Designing a minibinder against a Flavobacteriaceae ferric uptake regulator

Target, a Fur family transcriptional regulator: MNTLENILVEKKIKPTAMRLLVLKYLKQQDGAVSLADIEASFDQSDRVTIYRTVKTFESKGLLHSITTNNVTQYALCSQGCDEDKHHDTHLHFVCNKCKKTICLTQVSIPKIEIPQDFQLDDIEVVAKGICKECKS

Starting binder, 83 residues: ESFLLKFLEKNPKHAIQFDKILLSHIDEKEYEEAFDVLVNKGDIDKFERIIDNLMKNLGFSKEEKKALLIFLKQLKKFFKKQQ

A model of the two together, with the target as the first chain:
């Protein structure tokens, strides 16, 4: 089992009190969360502190972002996410019933070819339906 | 799971205040270096000396100093229980 300190250090993030607490919160979540969700879980934090922590995690490849309907959410990268390249190509499943966004990292996304005169910066793949919890 | 994380989870209000207060007076790199003393060495006495020096040399308010001292007191108390 890997400590939260070691998880941060593996991503070249030095542990601090806030970073450890935010990482703990993120590991307890079943899916992606918004900045507002994180801010609401910490009584005395402010938006600047939460934003700074999340952006540090994202820039170091610990988190990836998903933006749907102008709402940005964040989820922990599974092992194997790009640390320096920010290629967070995962299938994100949005449940129509519970409204959770779930990262389906075990699902392979085929390589998408883009014409040579286009520059590909990012691909987001979103599926919508009923999640495992709501289907049962 | 670690000793430090267990302490932070038991004292989240004071840990959050501690983080915020220090970052209003020192930059993130300085804070990281100070906090590393706890993370890598578990050296509470050295950490306390570092924080004491910051409180002496920078313009912390009375309320800020009180909050930092509460955090340090709780950390030392928690460390003694684990010994």
């Amino acid at each position: 089992m890997n400590t939260l300190e070691n998880i941060l250090v593996e991503k070249k993030i030095k542990p601090t009190a806030m970073r450890l607490l935010v990482l703990k919160y993120l590991k307890q979540q079943d899916g992606a969360v918004s900045l507002a969700d994180i801010e609401a879980s910490f009584d005395q934090s402010d938006r600047v502190t939460i934003y700074r922590t999340v952006k540090t995690f994202e820039s170091k490849g610990l988190l990836h972002s998903i933006t749907t309907n102008n709402v940005t959410q964040y989820a922990l990268c599974s092992q194997g996410c790009d640390e320096d390249k920010h290629h967070d190509t995962h299938l994100h499943f949005v449940c129509n019933k519970c409204k959770k966004t779930i990262c389906l990292t075990q699902v392979s996304i085929p390589k998408i070819e883009i014409p040579q005169d286009f520059q590909l910066d990012d691909i987001e793949v979103v599926a919508k339906g009923i999640c495992k919890e709501c289907k049962s | 799971e670690s000793f430090l994380l267990k302490f932070l989870e038991k004292n989240p209000k004071h840990a959050i205040q501690f983080d915020k207060i220090l970052l209003s007076h020192i930059d993130e790199k300085e804070y990281e270096e100070a906090f590393d003393v706890l993370v890598n060495k578990g050296d509470i006495d050295k950490f306390e000396r570092i924080i004491d020096n910051l409180m002496k040399n920078l313009g912390f308010s009375k309320e800020e100093k009180k909050a930092l001292l509460i955090f340090l007191k709780q950390l030392k108390k928690f460390f003694k229980k684990q010994q």

The site on the target includes Leu4, Glu5, the Lys14–Thr16 loop, the helical stretch from Ala17 to Lys24, and the Phe42–Asp46 loop. The binder faces it with its first three helices. All structures and binding effects are computed, not measured. Each trial makes substitutions in the running best binder, initially the starting design, and only improvements are carried forward.

Trial 1. Glu9Asp, Ile16Tyr, Tyr31Ser and Val39Thr alter a salt bridge to target Lys24 and packing against target Met18/Phe42/Ser45, Thr16 and Pro15, respectively. Following these substitutions, predicted binding is greatly reduced. No reliable pose emerges, and the loss cannot be assigned to any one change.

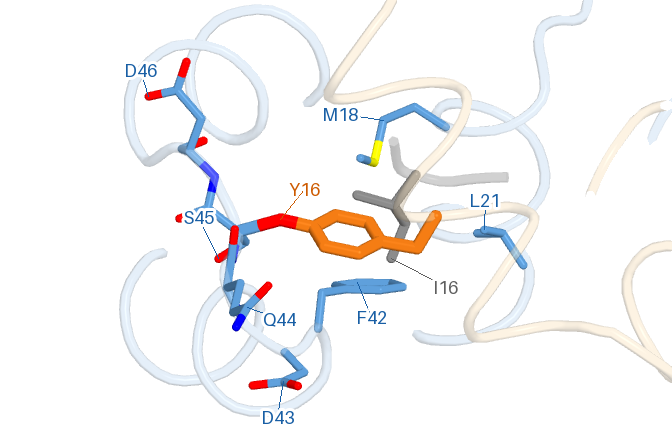
Ile16Tyr near target Met18, Phe42 and Ser45, with the old side chain gray, the new one orange and target residues blue. The close-ups each come from a single predicted structure, whose polar contacts are dashed; the discussion ignores those that don't recur across predictions.

Trial 2. Val39Lys replaces a residue resting on target Pro15, and Phe47Val a helix 4 residue without lasting target contact. Given this pair, the model expects diminished binding. Lys39 keeps Pro15 and forms a salt bridge with target Glu5, but binder Ser2 loses its hydrogen bond to Glu5, and helix 1 loses packing on target Leu4 and Leu20. The lysine may displace helix 1, or the smaller Val47 may unsettle the fold.

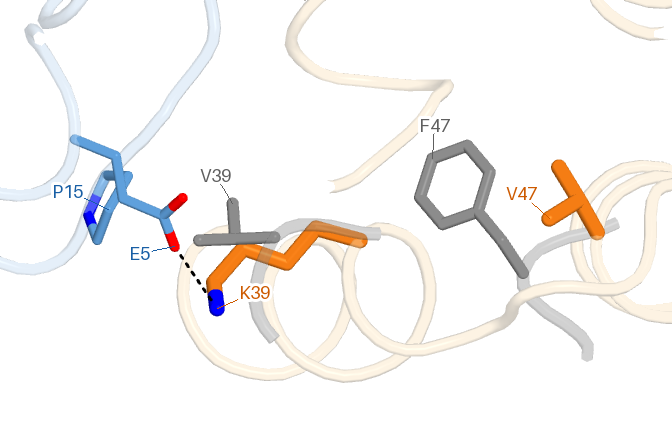
Val39Lys and Phe47Val, with target Glu5 and Pro15.

Trial 3. Ser2Asp replaces the hydrogen-bond partner of target Glu5, and Glu32Arg a residue that packs on target Lys14 and pairs with Arg19. Lys13Arg and Ala15Asp change residues that graze target Gln44 and Ala17/Leu21, respectively. Grafting these onto the running best greatly loosens its predicted grip. The model cannot place the variant with confidence, possibly because Asp2 and Arg32 both face like charges.

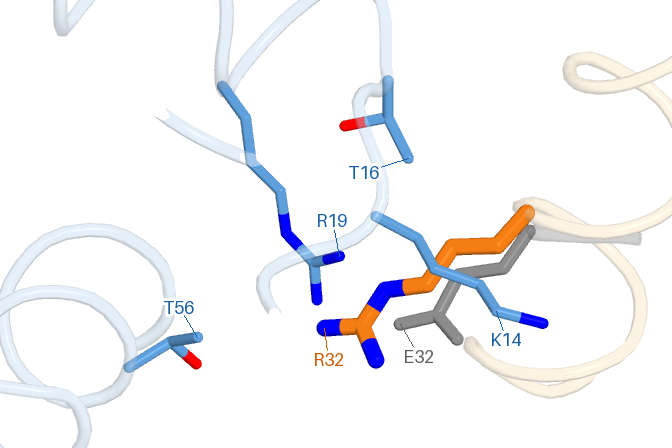
Glu32Arg laid onto the earlier design's pose, near target Lys14 and Arg19.

Trial 4. Leu8Glu replaces a side chain lying against target Ala17, Leu20 and Leu21. It comes with Asp19Glu, Leu23Gly and Glu28Leu, whose old residues touch target Met18, brush Arg52 and pair with Arg19, respectively. When these are applied, contact with the target should weaken sharply. The pose becomes uncertain. A charge on a nonpolar patch and a flexible glycine within a helix are both plausible causes.

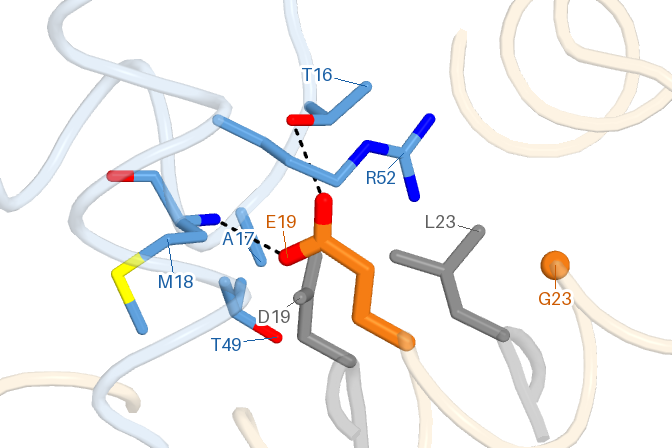
Asp19Glu and Leu23Gly, with target Met18, Thr49 and Arg52.

Trial 5. Glu9Thr and Glu32Ser replace glutamates that form salt bridges with target Lys24 and Arg19 and pack on Lys24 and Lys14. This pair vs. the running best in predicted binding: advantage to the variant, so both are carried forward. The salt bridges go, but Thr9 still packs on Lys24 and Ser32 on Lys14. Binder Leu5 now reaches Lys24, and binder Asp19 hydrogen-bonds to the backbone of target Met18. Shorter side chains may let the helices settle better.

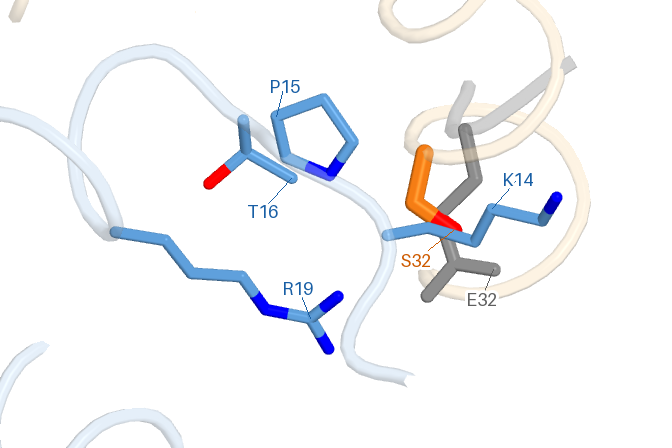
Glu32Ser beside target Lys14 and Arg19.

Trial 6. Leu5Phe changes a residue packed on target Leu4 and Lys24, and Tyr31Gln one that lies on target Thr16 and hydrogen-bonds to the Ala17 backbone. Asp36Ser replaces a partner of target Lys14 and Pro15, and Asn40Tyr a marginal contact. The set leaves a much weaker predicted binder. Phe5 adds target Glu5 and Leu20, and Tyr40 packs on target Val9 and Pro15, but Gln31 lacks the hydrogen bond and Ser36 the salt bridge to Lys14. The added packing may not repay these polar losses.

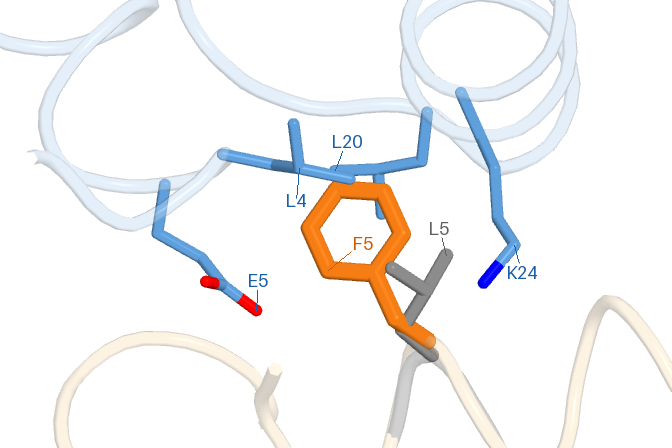
Leu5Phe among target Leu4, Glu5, Leu20 and Lys24.

Trial 7. Asp36Glu lengthens the acid that pairs with target Lys14 and packs on Pro15, while Leu58Lys alters a loop residue with no steady target contact. Following these substitutions, modelled binding is reduced. Glu36 only skims Lys14, suggesting that reach matters here as well as charge. Lys58 stays off the target but could affect the fold.

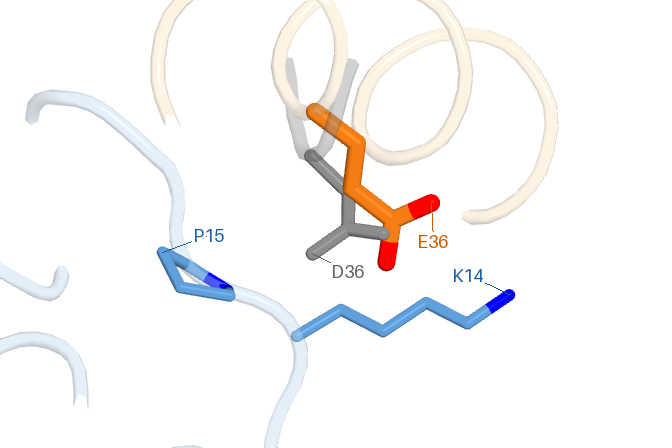
Asp36Glu beside target Lys14 and Pro15.

Trial 8. Leu5Met changes the residue on target Leu4 and Lys24, and Val39Ala the one on target Glu5 and Pro15. Pro12Gln and Lys13Gly replace helix 2 residues that make no regular target contact. Given these four, the model expects improved binding, and all are carried forward. Met5 adds target Leu20, Gln12 packs on target Leu21 and Phe42, Ala39 keeps Pro15, and Gly13 remains out of contact. Binder Thr9 now hydrogen-bonds to Lys24. Wider coverage of nonpolar surface may explain the gain, though no substitution is isolated.

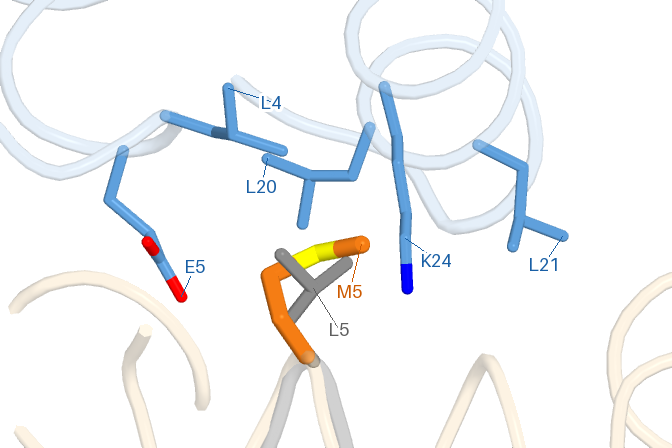
Leu5Met with target Leu4, Leu20 and Lys24.

Trial 9. Asp19Asn neutralizes the residue hydrogen-bonded to the backbone of target Met18, and Gly59Lys changes a loop position off the interface. Grafting them onto the running best leaves its predicted grip about the same. Asn19 bonds to the backbones of both target Ala17 and Met18, while binder Lys20 leaves target Ser45. The charge at position 19 seems dispensable.

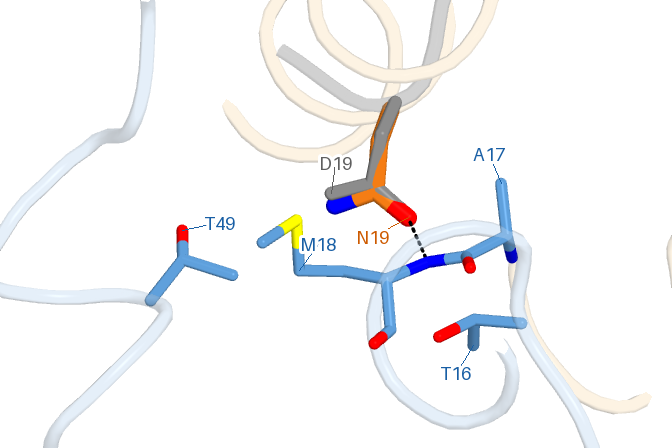
Asp19Asn near target Ala17 and Met18.

Trial 10. Glu1Phe replaces a salt-bridge partner of target Lys24, and Asn40Glu a residue lightly touching target Glu5, Val9 and Pro15. When these are applied, contact with the target should weaken greatly. Phe1 packs on Glu5 instead, Glu40 makes no lasting contact, and binder Ser2 loses its bond to Glu5. The lost salt bridge and repulsion between Glu40 and Glu5 could both contribute.

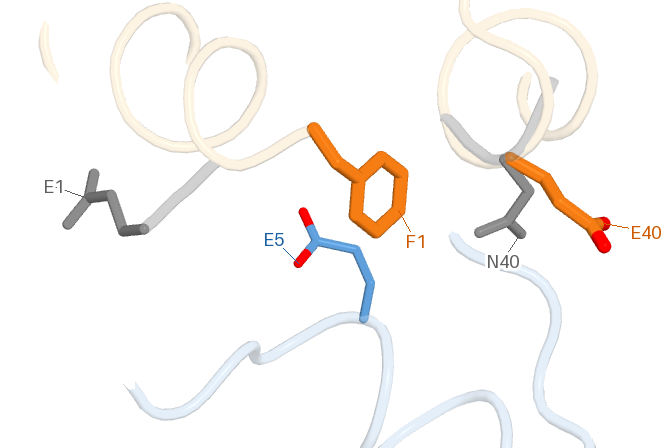
Glu1Phe and Asn40Glu with target Glu5, the old binder laid onto the new pose.

Trial 11. Gln12Val changes the residue on target Leu21 and Phe42, and Asp19Gln the one bonded to the target Met18 backbone. This pair vs. the running best in computed binding: advantage to the running best. Val12 keeps Leu21 but misses Phe42, while Gln19 bonds to the same backbone positions as Asn19 did. Valine may be too short, or glutamine too long.

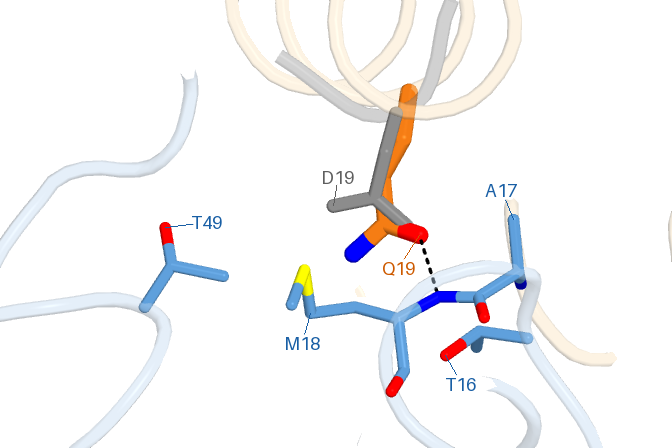
Asp19Gln near target Ala17 and Met18.

Trial 12. Glu1Gln, Ser32Tyr and Phe35Val replace partners of target Lys24, Lys14 and Pro15/Thr16/Ala17, respectively, and Asn40Phe a glancing contact near target Val9. Together they leave a far weaker predicted binder. No dependable pose is found. Valine may cover too little of the target, and tyrosine may crowd Lys14.

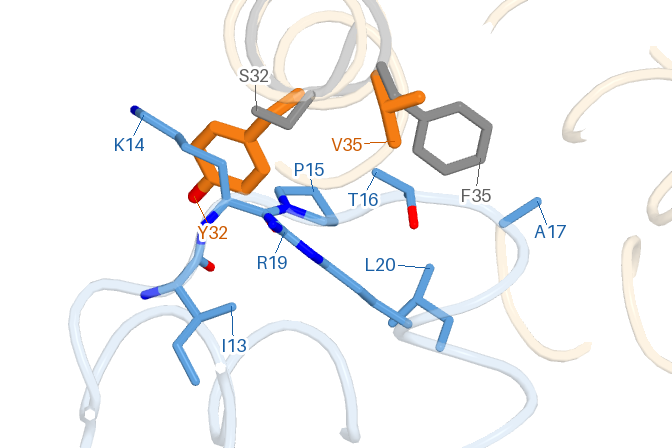
Ser32Tyr and Phe35Val laid onto the earlier design's pose, along target Lys14 to Ala17.

Trial 13. Glu1Leu replaces the acid paired with target Lys24, and Leu8Met the residue on target Ala17 and Leu20. Phe35Pro and Ala39Arg change residues that share target Pro15. Following these substitutions, predicted binding is sharply reduced. The binder's placement is unresolved. Proline probably disrupts helix 3, so this says little about the milder Leu8Met.

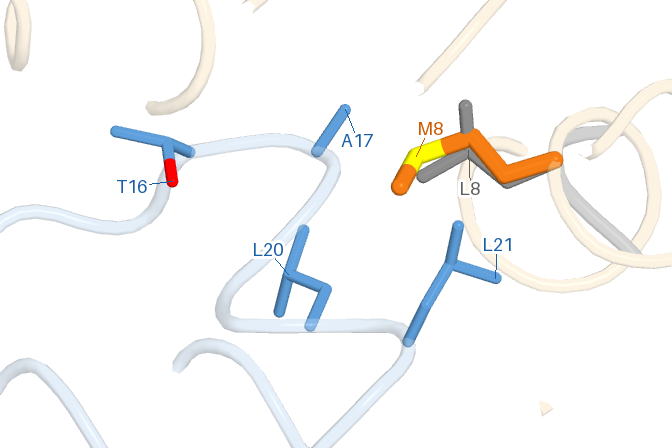
Leu8Met beside target Ala17 and Leu20.

Trial 14. Ser2Glu, Leu8Ala, Ile16Ser and Tyr31Phe alter contacts with target Glu5, Ala17/Leu20, Phe42 and Thr16, respectively. Given these, the model expects greatly diminished binding. It settles on no convincing pose. Shrinking Leu8 and Ile16 likely strips nonpolar packing, and Glu2 may repel Glu5.

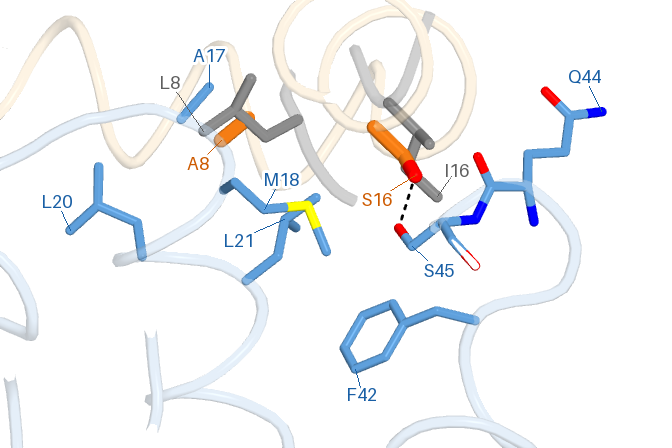
Ile16Ser and Leu8Ala, with target Ala17, Leu20 and Phe42.

Trial 15. Leu23Ile changes a residue now clear of the target, and Glu28Ala replaces the salt-bridge partner of target Arg19. Grafting them onto the running best leaves its modelled grip essentially unchanged. Neither new residue holds a contact, while binder Asp19 gains a hydrogen bond to target Thr16. The Arg19 salt bridge apparently adds little, or is compensated.

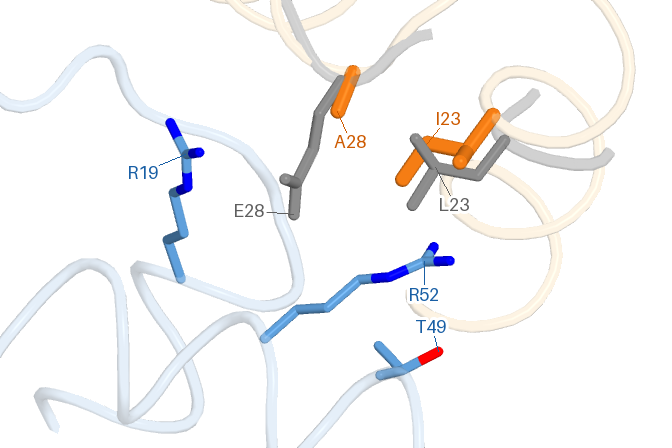
Glu28Ala and Leu23Ile, with target Arg19, Thr49 and Arg52.

Trial 16. Leu4Asn replaces a binder residue just brushing target Glu5 and Leu20, and Ser32Ala one packed on target Lys14. When these are applied, contact with the target should persist largely unchanged. Asn4 hydrogen-bonds to Glu5 and Ala32 still packs on Lys14, suggesting that position 32 does not need its hydroxyl.

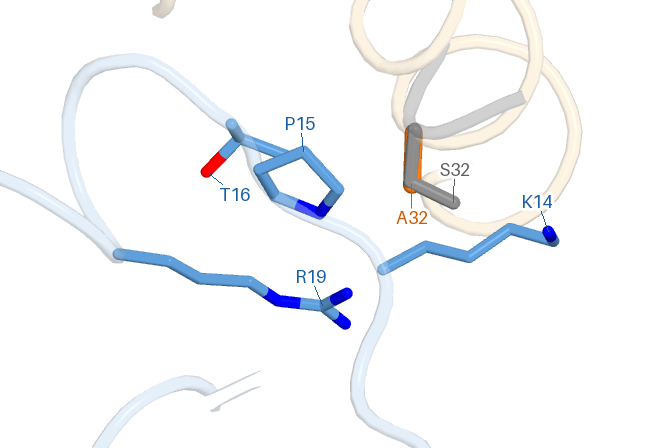
Ser32Ala beside target Lys14.

Trial 17. Glu28Tyr replaces the acid paired with target Arg19, and Phe35Tyr the ring lying across target Pro15, Thr16 and Ala17. This pair vs. the running best in predicted binding: roughly a tie. Tyr28 packs on target Arg52 instead, and Tyr35 keeps the ring's contacts, so an added hydroxyl seems tolerated there.

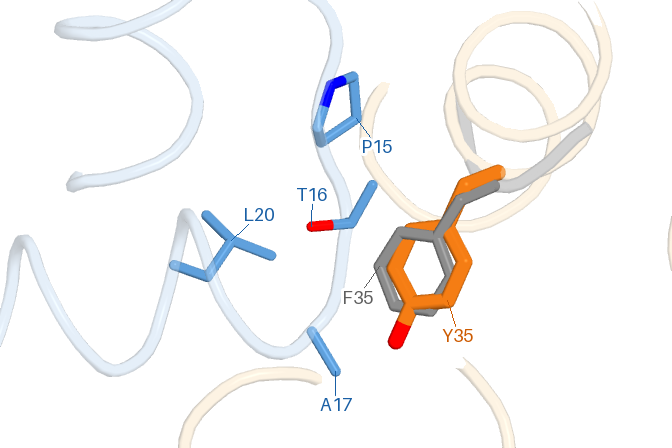
Phe35Tyr with target Pro15, Thr16 and Ala17.

The best design overall comes from trial 8 and carries Leu5Met, Glu9Thr, Pro12Gln, Lys13Gly, Glu32Ser and Val39Ala. It is predicted to bind better than the start, with a confidently modelled interface.

Final binder: ESFLMKFLTKNQGHAIQFDKILLSHIDEKEYSEAFDVLANKGDIDKFERIIDNLMKNLGFSKEEKKALLIFLKQLKKFFKKQQ

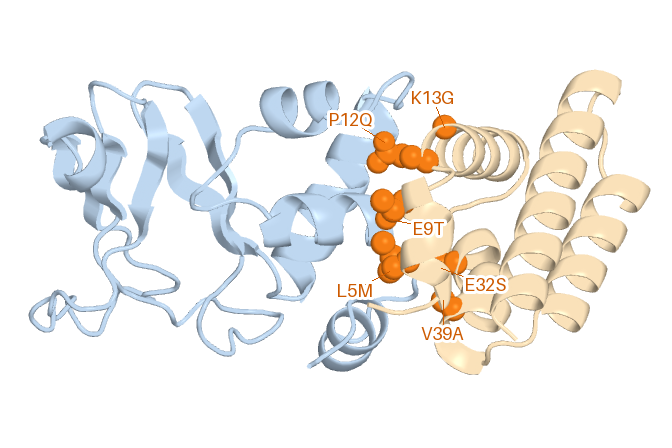
The final complex, with the target pale blue, the binder pale orange and side chains that differ from the start as orange spheres.

Because substitutions came in groups, the preferences at single positions are inferences. The predictions favor nonpolar coverage of target Leu4, Ala17, Leu20 and Phe42 by binder Met5, Leu8 and Ile16, with Gln12 reaching across target Leu21 and Phe42. Along target Lys14 to Ala17, they favor Tyr31, an aromatic ring at binder position 35, and small side chains at 32 and 39.

Among polar contacts, the predictions favor binder Glu1 and Thr9 at target Lys24, Ser2 at Glu5, Asp36 at Lys14, and a short Asp or Asn at position 19 against the Met18 backbone. Binder position 28 is tolerant, and salt bridges from 9 and 32 appear unnecessary. They disfavor acids facing target Glu5, long basic residues at 32 or 39, small or charged replacements for Leu8, and proline at 35.